The target is an ArsR-family DNA-binding transcriptional regulator from Microlunatus soli. The site spans helices, strands and loops, and mixes small hydrophobic patches with charged side chains. The binder is a nanobody, and every structure and binding effect described here is computed, with nothing measured.

Target sequence: MTPAVADESASLARLARALSDPVRLRMLVALSESPAYPSDLADALKVSPSNMLDHLRHLRECGLVESVPGGVGSFVRLADLHLVTAVEELRNSAAFAVTTRNARSGDRPAGIADESVILAGSCG

Starting nanobody: QVQLVETGGGLVQPGGSLRLSCTASGFSVSKSFMTWYRQAPGKQRELVAVISASDDPTNYTDSVRGRFTISRDNTKNMVYLQMNSLKPEDTAVYYCNVNNSDSWGQGTQVTVSS

Co-folded model of the target and the binder:
Amino acid sequence: MTPAVADESASLARLARALSDPVRLRMLVALSESPAYPSDLADALKVSPSNMLDHLRHLRECGLVESVPGGVGSFVRLADLHLVTAVEELRNSAAFAVTTRNARSGDRPAGIADESVILAGSCG
Amino acid sequence: QVQLVETGGGLVQPGGSLRLSCTASGFSVSKSFMTWYRQAPGKQRELVAVISASDDPTNYTDSVRGRFTISRDNTKNMVYLQMNSLKPEDTAVYYCNVNNSDSWGQGTQVTVSS
């Protein structure tokens, strides 16, 4: 194994560990849609401000996010274009699995209160 | 190749308005989050406004909230920044960007004279 391949494996492992954490997964998904102020991200994900800052520190140390100046504070964003693309592709894979399983539940009778299926996808 | 061209800048008096345009090629603005940045002389480039990949939500820095509006025209592959109630502090070169790419245009100069 060359040093370059070993470095890539370590980098992928860091990303995989971040993706396996429920809060960090939601953060990475949200940031693939838009940069955000930490406070707005915390509000959107219903996470305390201090907990959000701890998660952001971990992601920053892993090289997955960065801060960019914006007014009196800083926005957080995914570190680069490739990471944005990677998160989008992973979301599409997971959405496909969900869509396949629940593609037919888009037709609902009037008066039924169960709205557990969100997708009206075409995979099924 | 991602290419971005900013236009619409100019000289305007305080309280005036300008509309900046960002013409994009090499990608579709409809599938990307688009960001306006600005850079005043001697200062760091700062984020000003964001329109998400899904067109909702938008984000603004506090200093421009209520005065600036970011929007997108998918049929023309363009992004806009409507700037109202301009202040001398808004003087900067304005740039647009896609999905945190490394590709930058030349920007468009906005000058608000006091």

Residues are numbered sequentially along each chain, not by an antibody scheme. All mutations are in the nanobody, and each design is built on and compared with the reference, the best design so far.

What does F33N do in CDR1? The predicted effect is strongly negative, and the nanobody can no longer be placed reliably. Its Phe33 rests against the target's Ser32 to Pro35 stretch and Val84, a surface that a small, polar asparagine probably cannot cover.

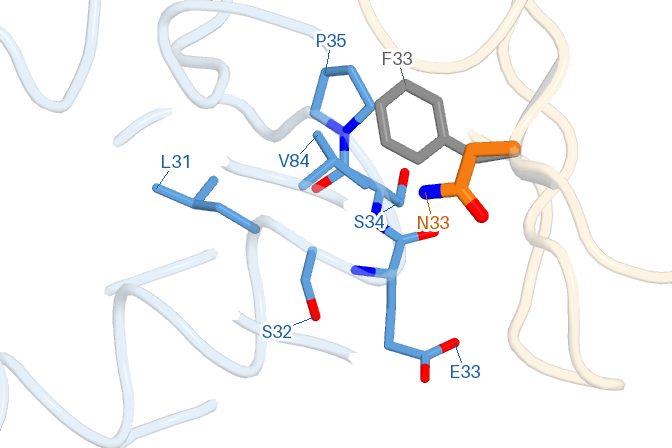
F33N overlaid on the reference pose near target Pro35 and Val84, with the old side chain gray, the new one orange and target residues blue. Only one of the repeated predictions is pictured each time, with dashes for its possible hydrogen bonds; the text goes by what most predictions agree on, which may be fewer bonds.

How about S52Y in CDR2 with S101N in CDR3? This design underperforms badly in silico, with no dependable binding mode. Ser52 only grazes target Glu33 and Ser34, while Ser101 meets target Leu81. Tyrosine may be too bulky here, but either mutation could be responsible.

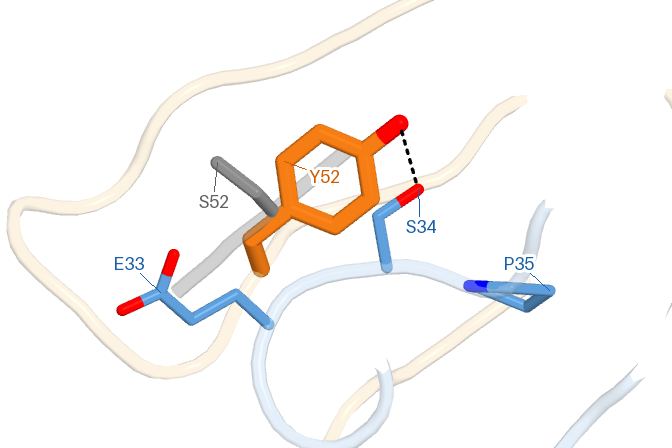
S52Y beside target Glu33, Ser34 and Pro35.

What happens when N100D puts a charge in CDR3? The nanobody is predicted to bind far more weakly, and its position becomes uncertain. Asn100 lies against target Arg77 and Asp80 and hydrogen-bonds to the backbone of target Leu78. Aspartate has a similar shape, but lacks the amide's hydrogen-bond donor and may be repelled by Asp80.

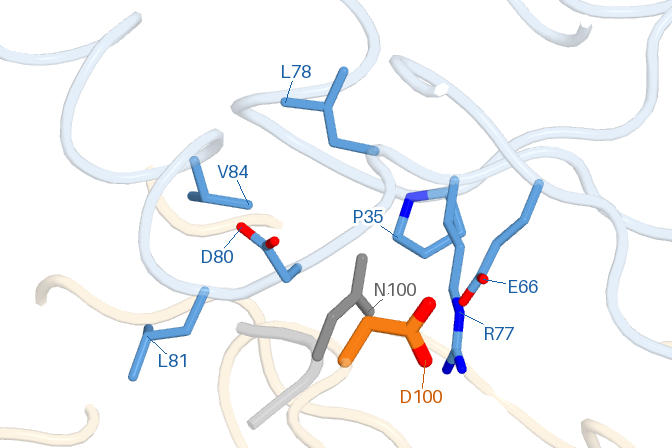
N100D overlaid on the reference pose near target Arg77, Leu78 and Asp80.

And N99M, one position earlier? Predicted binding falls sharply, leaving no trustworthy complex. Asn99 touches target Leu81 and Val84, hydrophobic neighbours that would seem to suit methionine. Perhaps the longer side chain does not fit, though the contacts alone do not explain the loss.

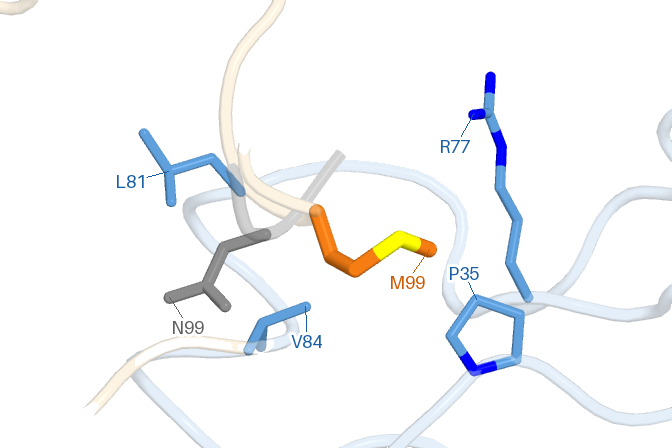
N99M overlaid on the reference pose near target Leu81 and Val84.

How does CDR2 respond to two acidic mutations, S54E and N59D? The design falls far behind in silico and finds no clear placement. Ser54 sits just within reach of target Glu33, and Asn59 brushes target Asp40 and Phe75. Each new negative charge would land near an existing one, so repulsion is plausible.

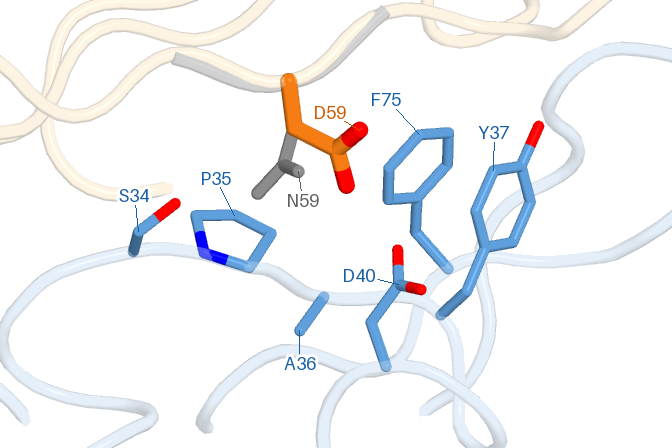
N59D overlaid on the reference pose near target Asp40 and Phe75.

What about two tyrosines, F33Y and N99Y? Together they have a large negative predicted effect. Both original residues contact target Val84, so enlarging them at once could crowd that patch. The modelled complex is too uncertain to tell their contributions apart.

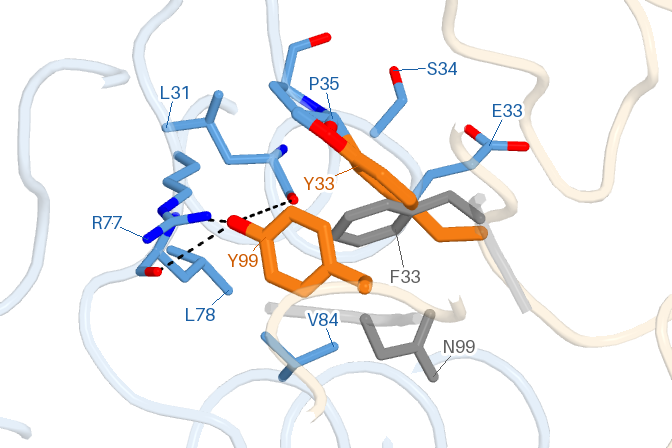
F33Y and N99Y near target Pro35, Arg77 and Val84.

What comes of V50L and A53N in CDR2? Much weaker binding is predicted, without a credible docked arrangement. Val50 leans on target Pro35, and Ala53 shares a backbone-to-backbone hydrogen bond with target Glu33. Leucine may be a poor fit against Pro35, but the part played by each mutation is unclear.

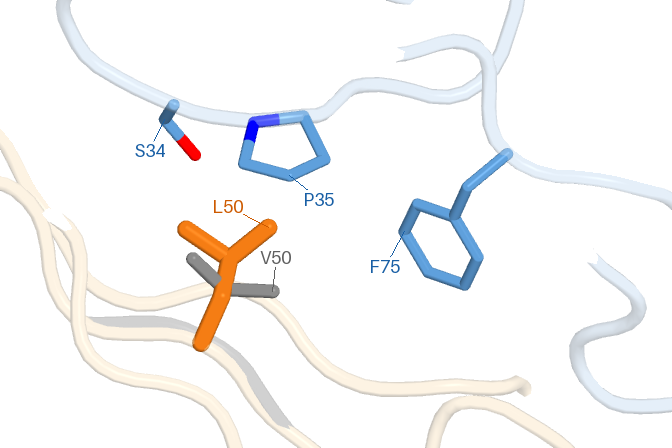
V50L overlaid on the reference pose near target Ser34, Pro35 and Phe75.

How do A53K and P57S fare in the same loop? This design outperforms the start by a wide margin in silico and becomes the reference, carrying both mutations forward. Lys53 keeps the backbone bond to target Glu33, lies along that residue and forms salt bridges with it and target Glu88, despite the like charge of target Arg91 nearby. The nanobody's Asn59 also gains a hydrogen bond to target Asp40.

Position 57 makes no lasting target contact as proline or serine. Charge pairing is therefore the most visible explanation, but removing a proline could also relax the loop, and the two effects are not separated.

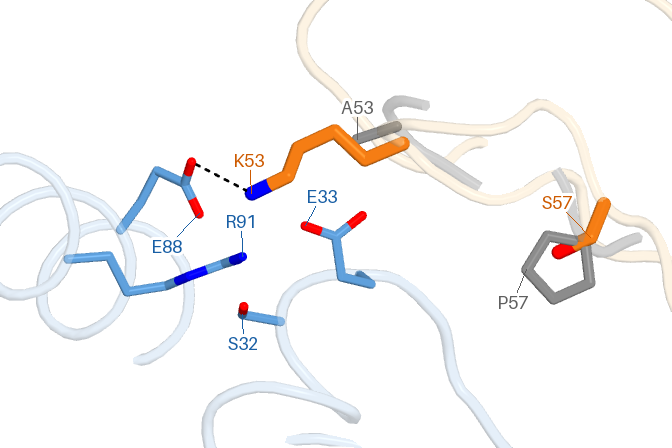
A53K and P57S, with target Glu33, Glu88 and Arg91.

What do S52L and N100Q do to this new reference? Their predicted effect is severely negative, and no convincing complex emerges. In the reference, Asn100 hydrogen-bonds to target Arg77 and to the target backbone at Leu78, Ala79 and Leu81. Glutamine could place its amide out of register with that network, or leucine could crowd target Glu33 and Ser34, which Ser52 only skims.

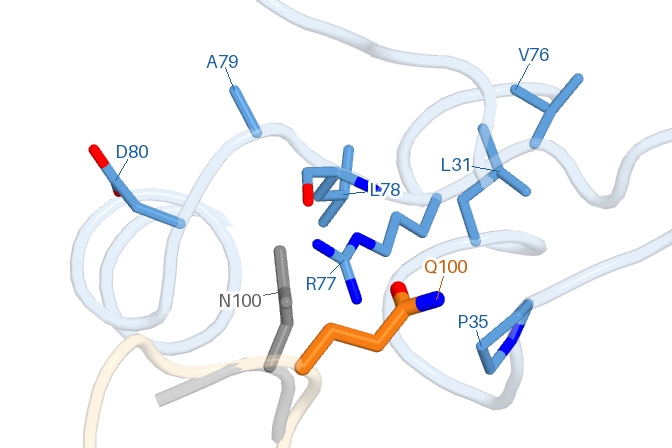
N100Q overlaid on the reference pose near target Arg77, Leu78 and Ala79.

What if those positions take S52T and N100D instead? The design is predicted to bind more weakly. Thr52 settles against target Ser34 and Asp100 forms a salt bridge with target Arg77, but Asn100's bonds to the target backbone disappear. Lys53 trades its salt bridge to target Glu33 for a hydrogen bond to the backbone of target Ser32, while the nanobody's Leu47 and Val50 lose touch with target Val68 and Pro35, respectively. The new contacts apparently do not repay these losses.

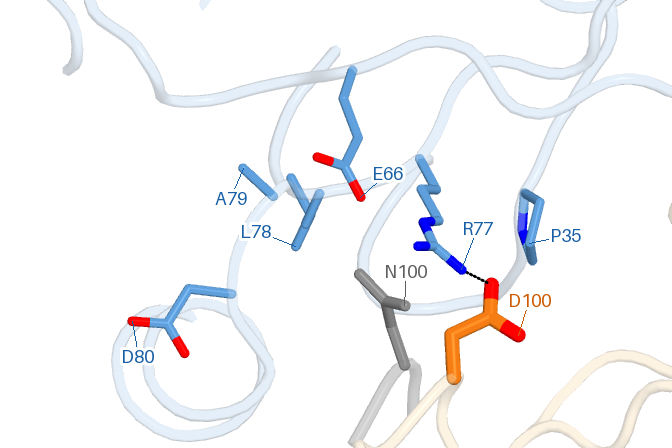
N100D among target Arg77, Leu78, Ala79 and Asp80.

How does a more hydrophobic CDR3, with N99I and S101F, perform? It underperforms heavily in silico and cannot be placed with confidence. Asn99 and Ser101 both touch target Leu81, so nonpolar replacements look reasonable. A branched chain and a large ring may simply need more room than this patch offers.

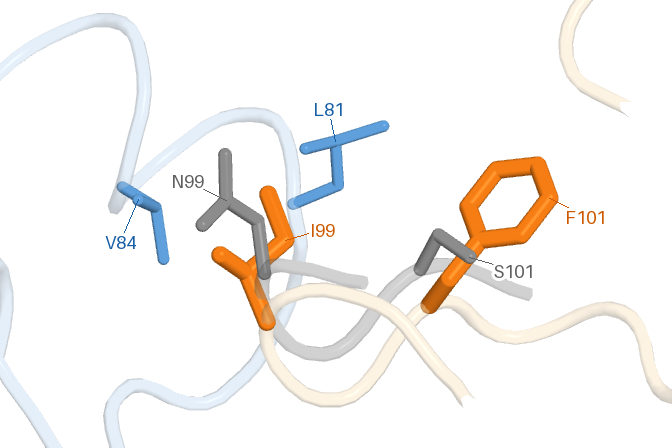
N99I and S101F overlaid on the reference pose beside target Leu81 and Val84.

What follows from F33T with K53N? Predicted affinity drops steeply, and the binding geometry is unresolved. Threonine has much less surface than Phe33 to set against target Pro35 and Val84, and neutral asparagine cannot reproduce Lys53's salt bridges. Both losses may contribute.

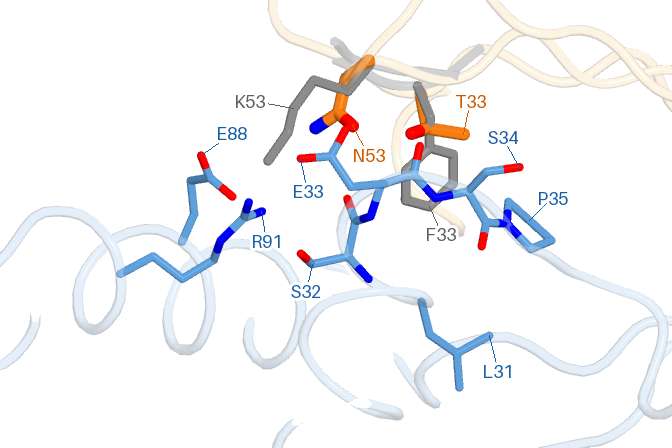
F33T and K53N overlaid on the reference pose near target Glu33, Pro35 and Glu88.

And F33L on its own? Binding is predicted to be far weaker, with no reliable placement. Leucine keeps the hydrophobic character but gives up the ring. This suggests that the target surface from Ser32 to Pro35, together with Val84, prefers a broad, flat partner.

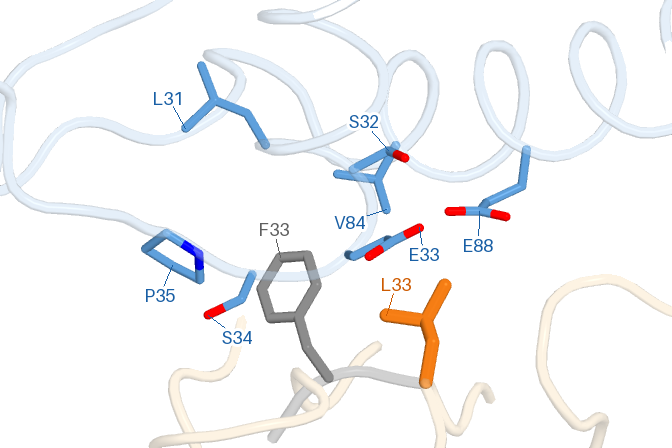
F33L near target Ser32 to Pro35 and Val84.

Where do V50S and N100F lead? The design trails the reference by a long way in silico, and its orientation on the target is in doubt. Serine offers target Pro35 less nonpolar surface than Val50 does, and a phenylalanine ring cannot make Asn100's side-chain hydrogen bonds. Either change could account for the drop.

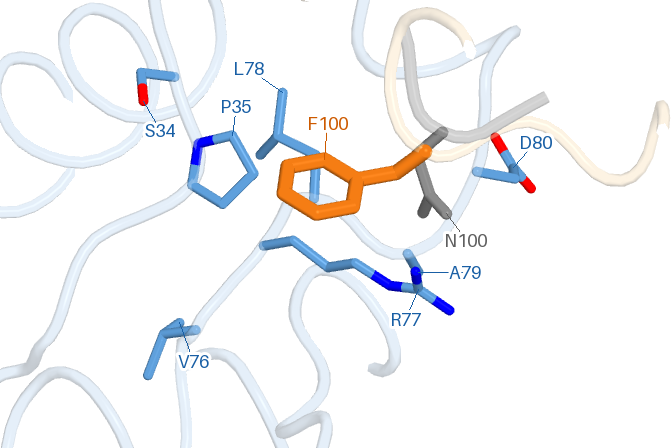
N100F overlaid on the reference pose near target Arg77, Leu78 and Ala79.

What is the effect of removing a hydroxyl with S54A? The design underperforms the reference in silico. Ser54 hydrogen-bonds to target Glu33 through both backbone and side chain, whereas Ala54 hardly reaches it. Lys53 also loses its Glu33 salt bridge. Ser52 and Lys53 gain bonds to the target backbone, and Lys53 is no longer close to target Arg91, but that seems too little to offset the lost bonds to Glu33.

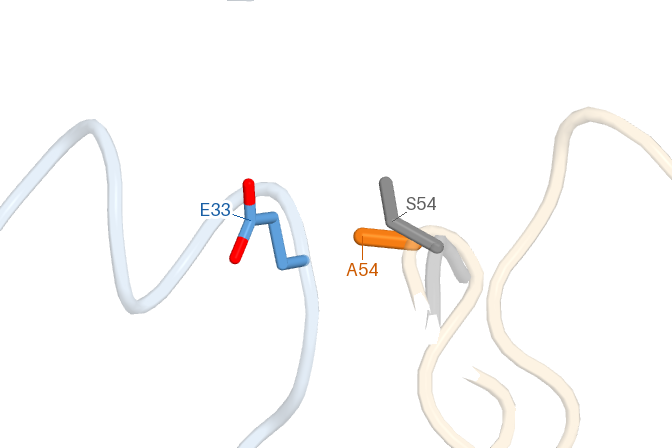
S54A beside target Glu33.

What does a positive charge in CDR3, N100R, bring? Predicted binding is about unchanged, so the reference keeps Asn100. Arg100 retains the hydrogen bonds to the backbone of target Leu78 and Ala79 and adds a salt bridge to target Glu66. However, it sits near the positive target Arg77, and Asn59 and Ser101 lose contact with target Phe75 and Leu81, respectively. Gains and losses appear to cancel.

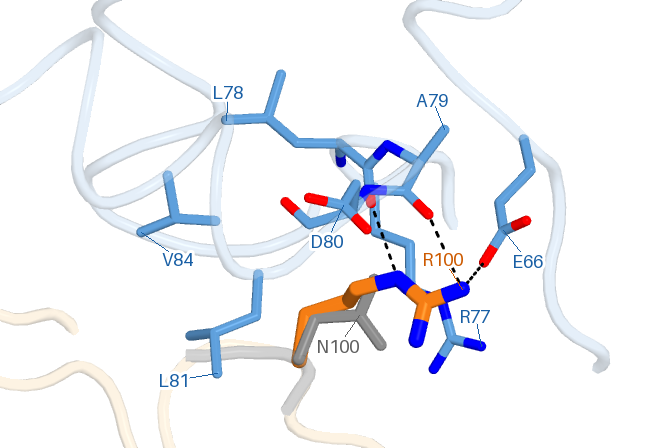
N100R among target Glu66, Arg77, Leu78 and Ala79.

How does F33Y do by itself? The design is predicted to bind more tightly and becomes the reference. Tyr33 covers the same target residues as Phe33, Ser32 to Pro35 and Val84, so the contacts do not explain the gain. The result casts suspicion on N99Y in the earlier tyrosine pair, although that design also lacks A53K and P57S.

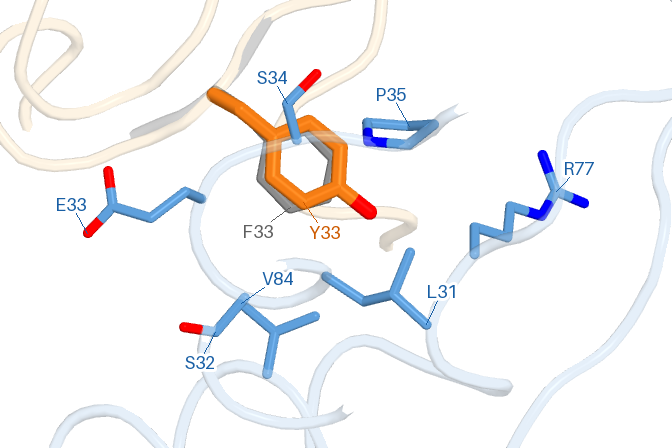
F33Y near target Ser32 to Pro35 and Val84.

The best design overall carries F33Y, A53K and P57S. It is predicted to bind far more tightly than the start, and its interface is modelled with confidence.

Final nanobody: QVQLVETGGGLVQPGGSLRLSCTASGFSVSKSYMTWYRQAPGKQRELVAVISKSDDSTNYTDSVRGRFTISRDNTKNMVYLQMNSLKPEDTAVYYCNVNNSDSWGQGTQVTVSS

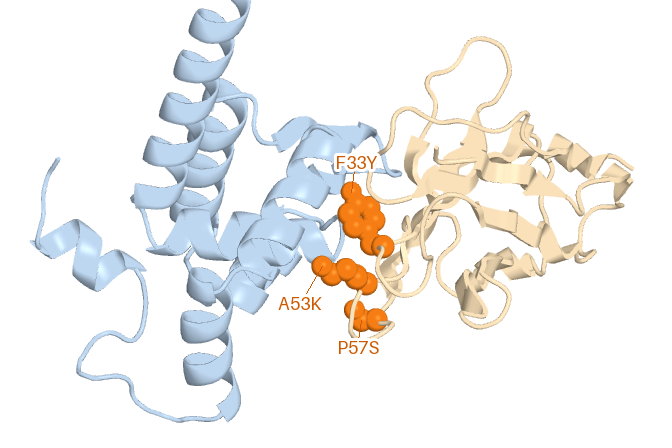
The final complex, with the target pale blue, the nanobody pale orange and the side chains from F33Y, A53K and P57S as orange spheres.

For this target, the predictions favor an aromatic ring at nanobody position 33, preferably tyrosine, spread over target Ser32 to Pro35 and Val84. In CDR2 they favor Lys53, introduced together with Ser57, pairing with target Glu33 and Glu88, and Ser54 hydrogen-bonding to Glu33. Position 100 seems to need a side chain that can hydrogen-bond to the backbone of target Leu78 and Ala79, as both asparagine and arginine do.

Around these, the modelled interface keeps Val50 on target Pro35, Asn59 by target Asp40, and the compact Asn99 and Ser101 against target Leu81. The unmutated framework contributes too, with Leu47 on target Pro35, Val68 and Phe75, and the nanobody's Tyr37 bonded to target Arg77.

The predictions argue most directly against losing the ring at 33 or the hydroxyl at 54, and against methionine at 99 or aspartate at 100. Larger residues at 52 and 101, replacements for Val50, and acids at 54 and 59 also look unfavorable, though that evidence comes only from paired mutations.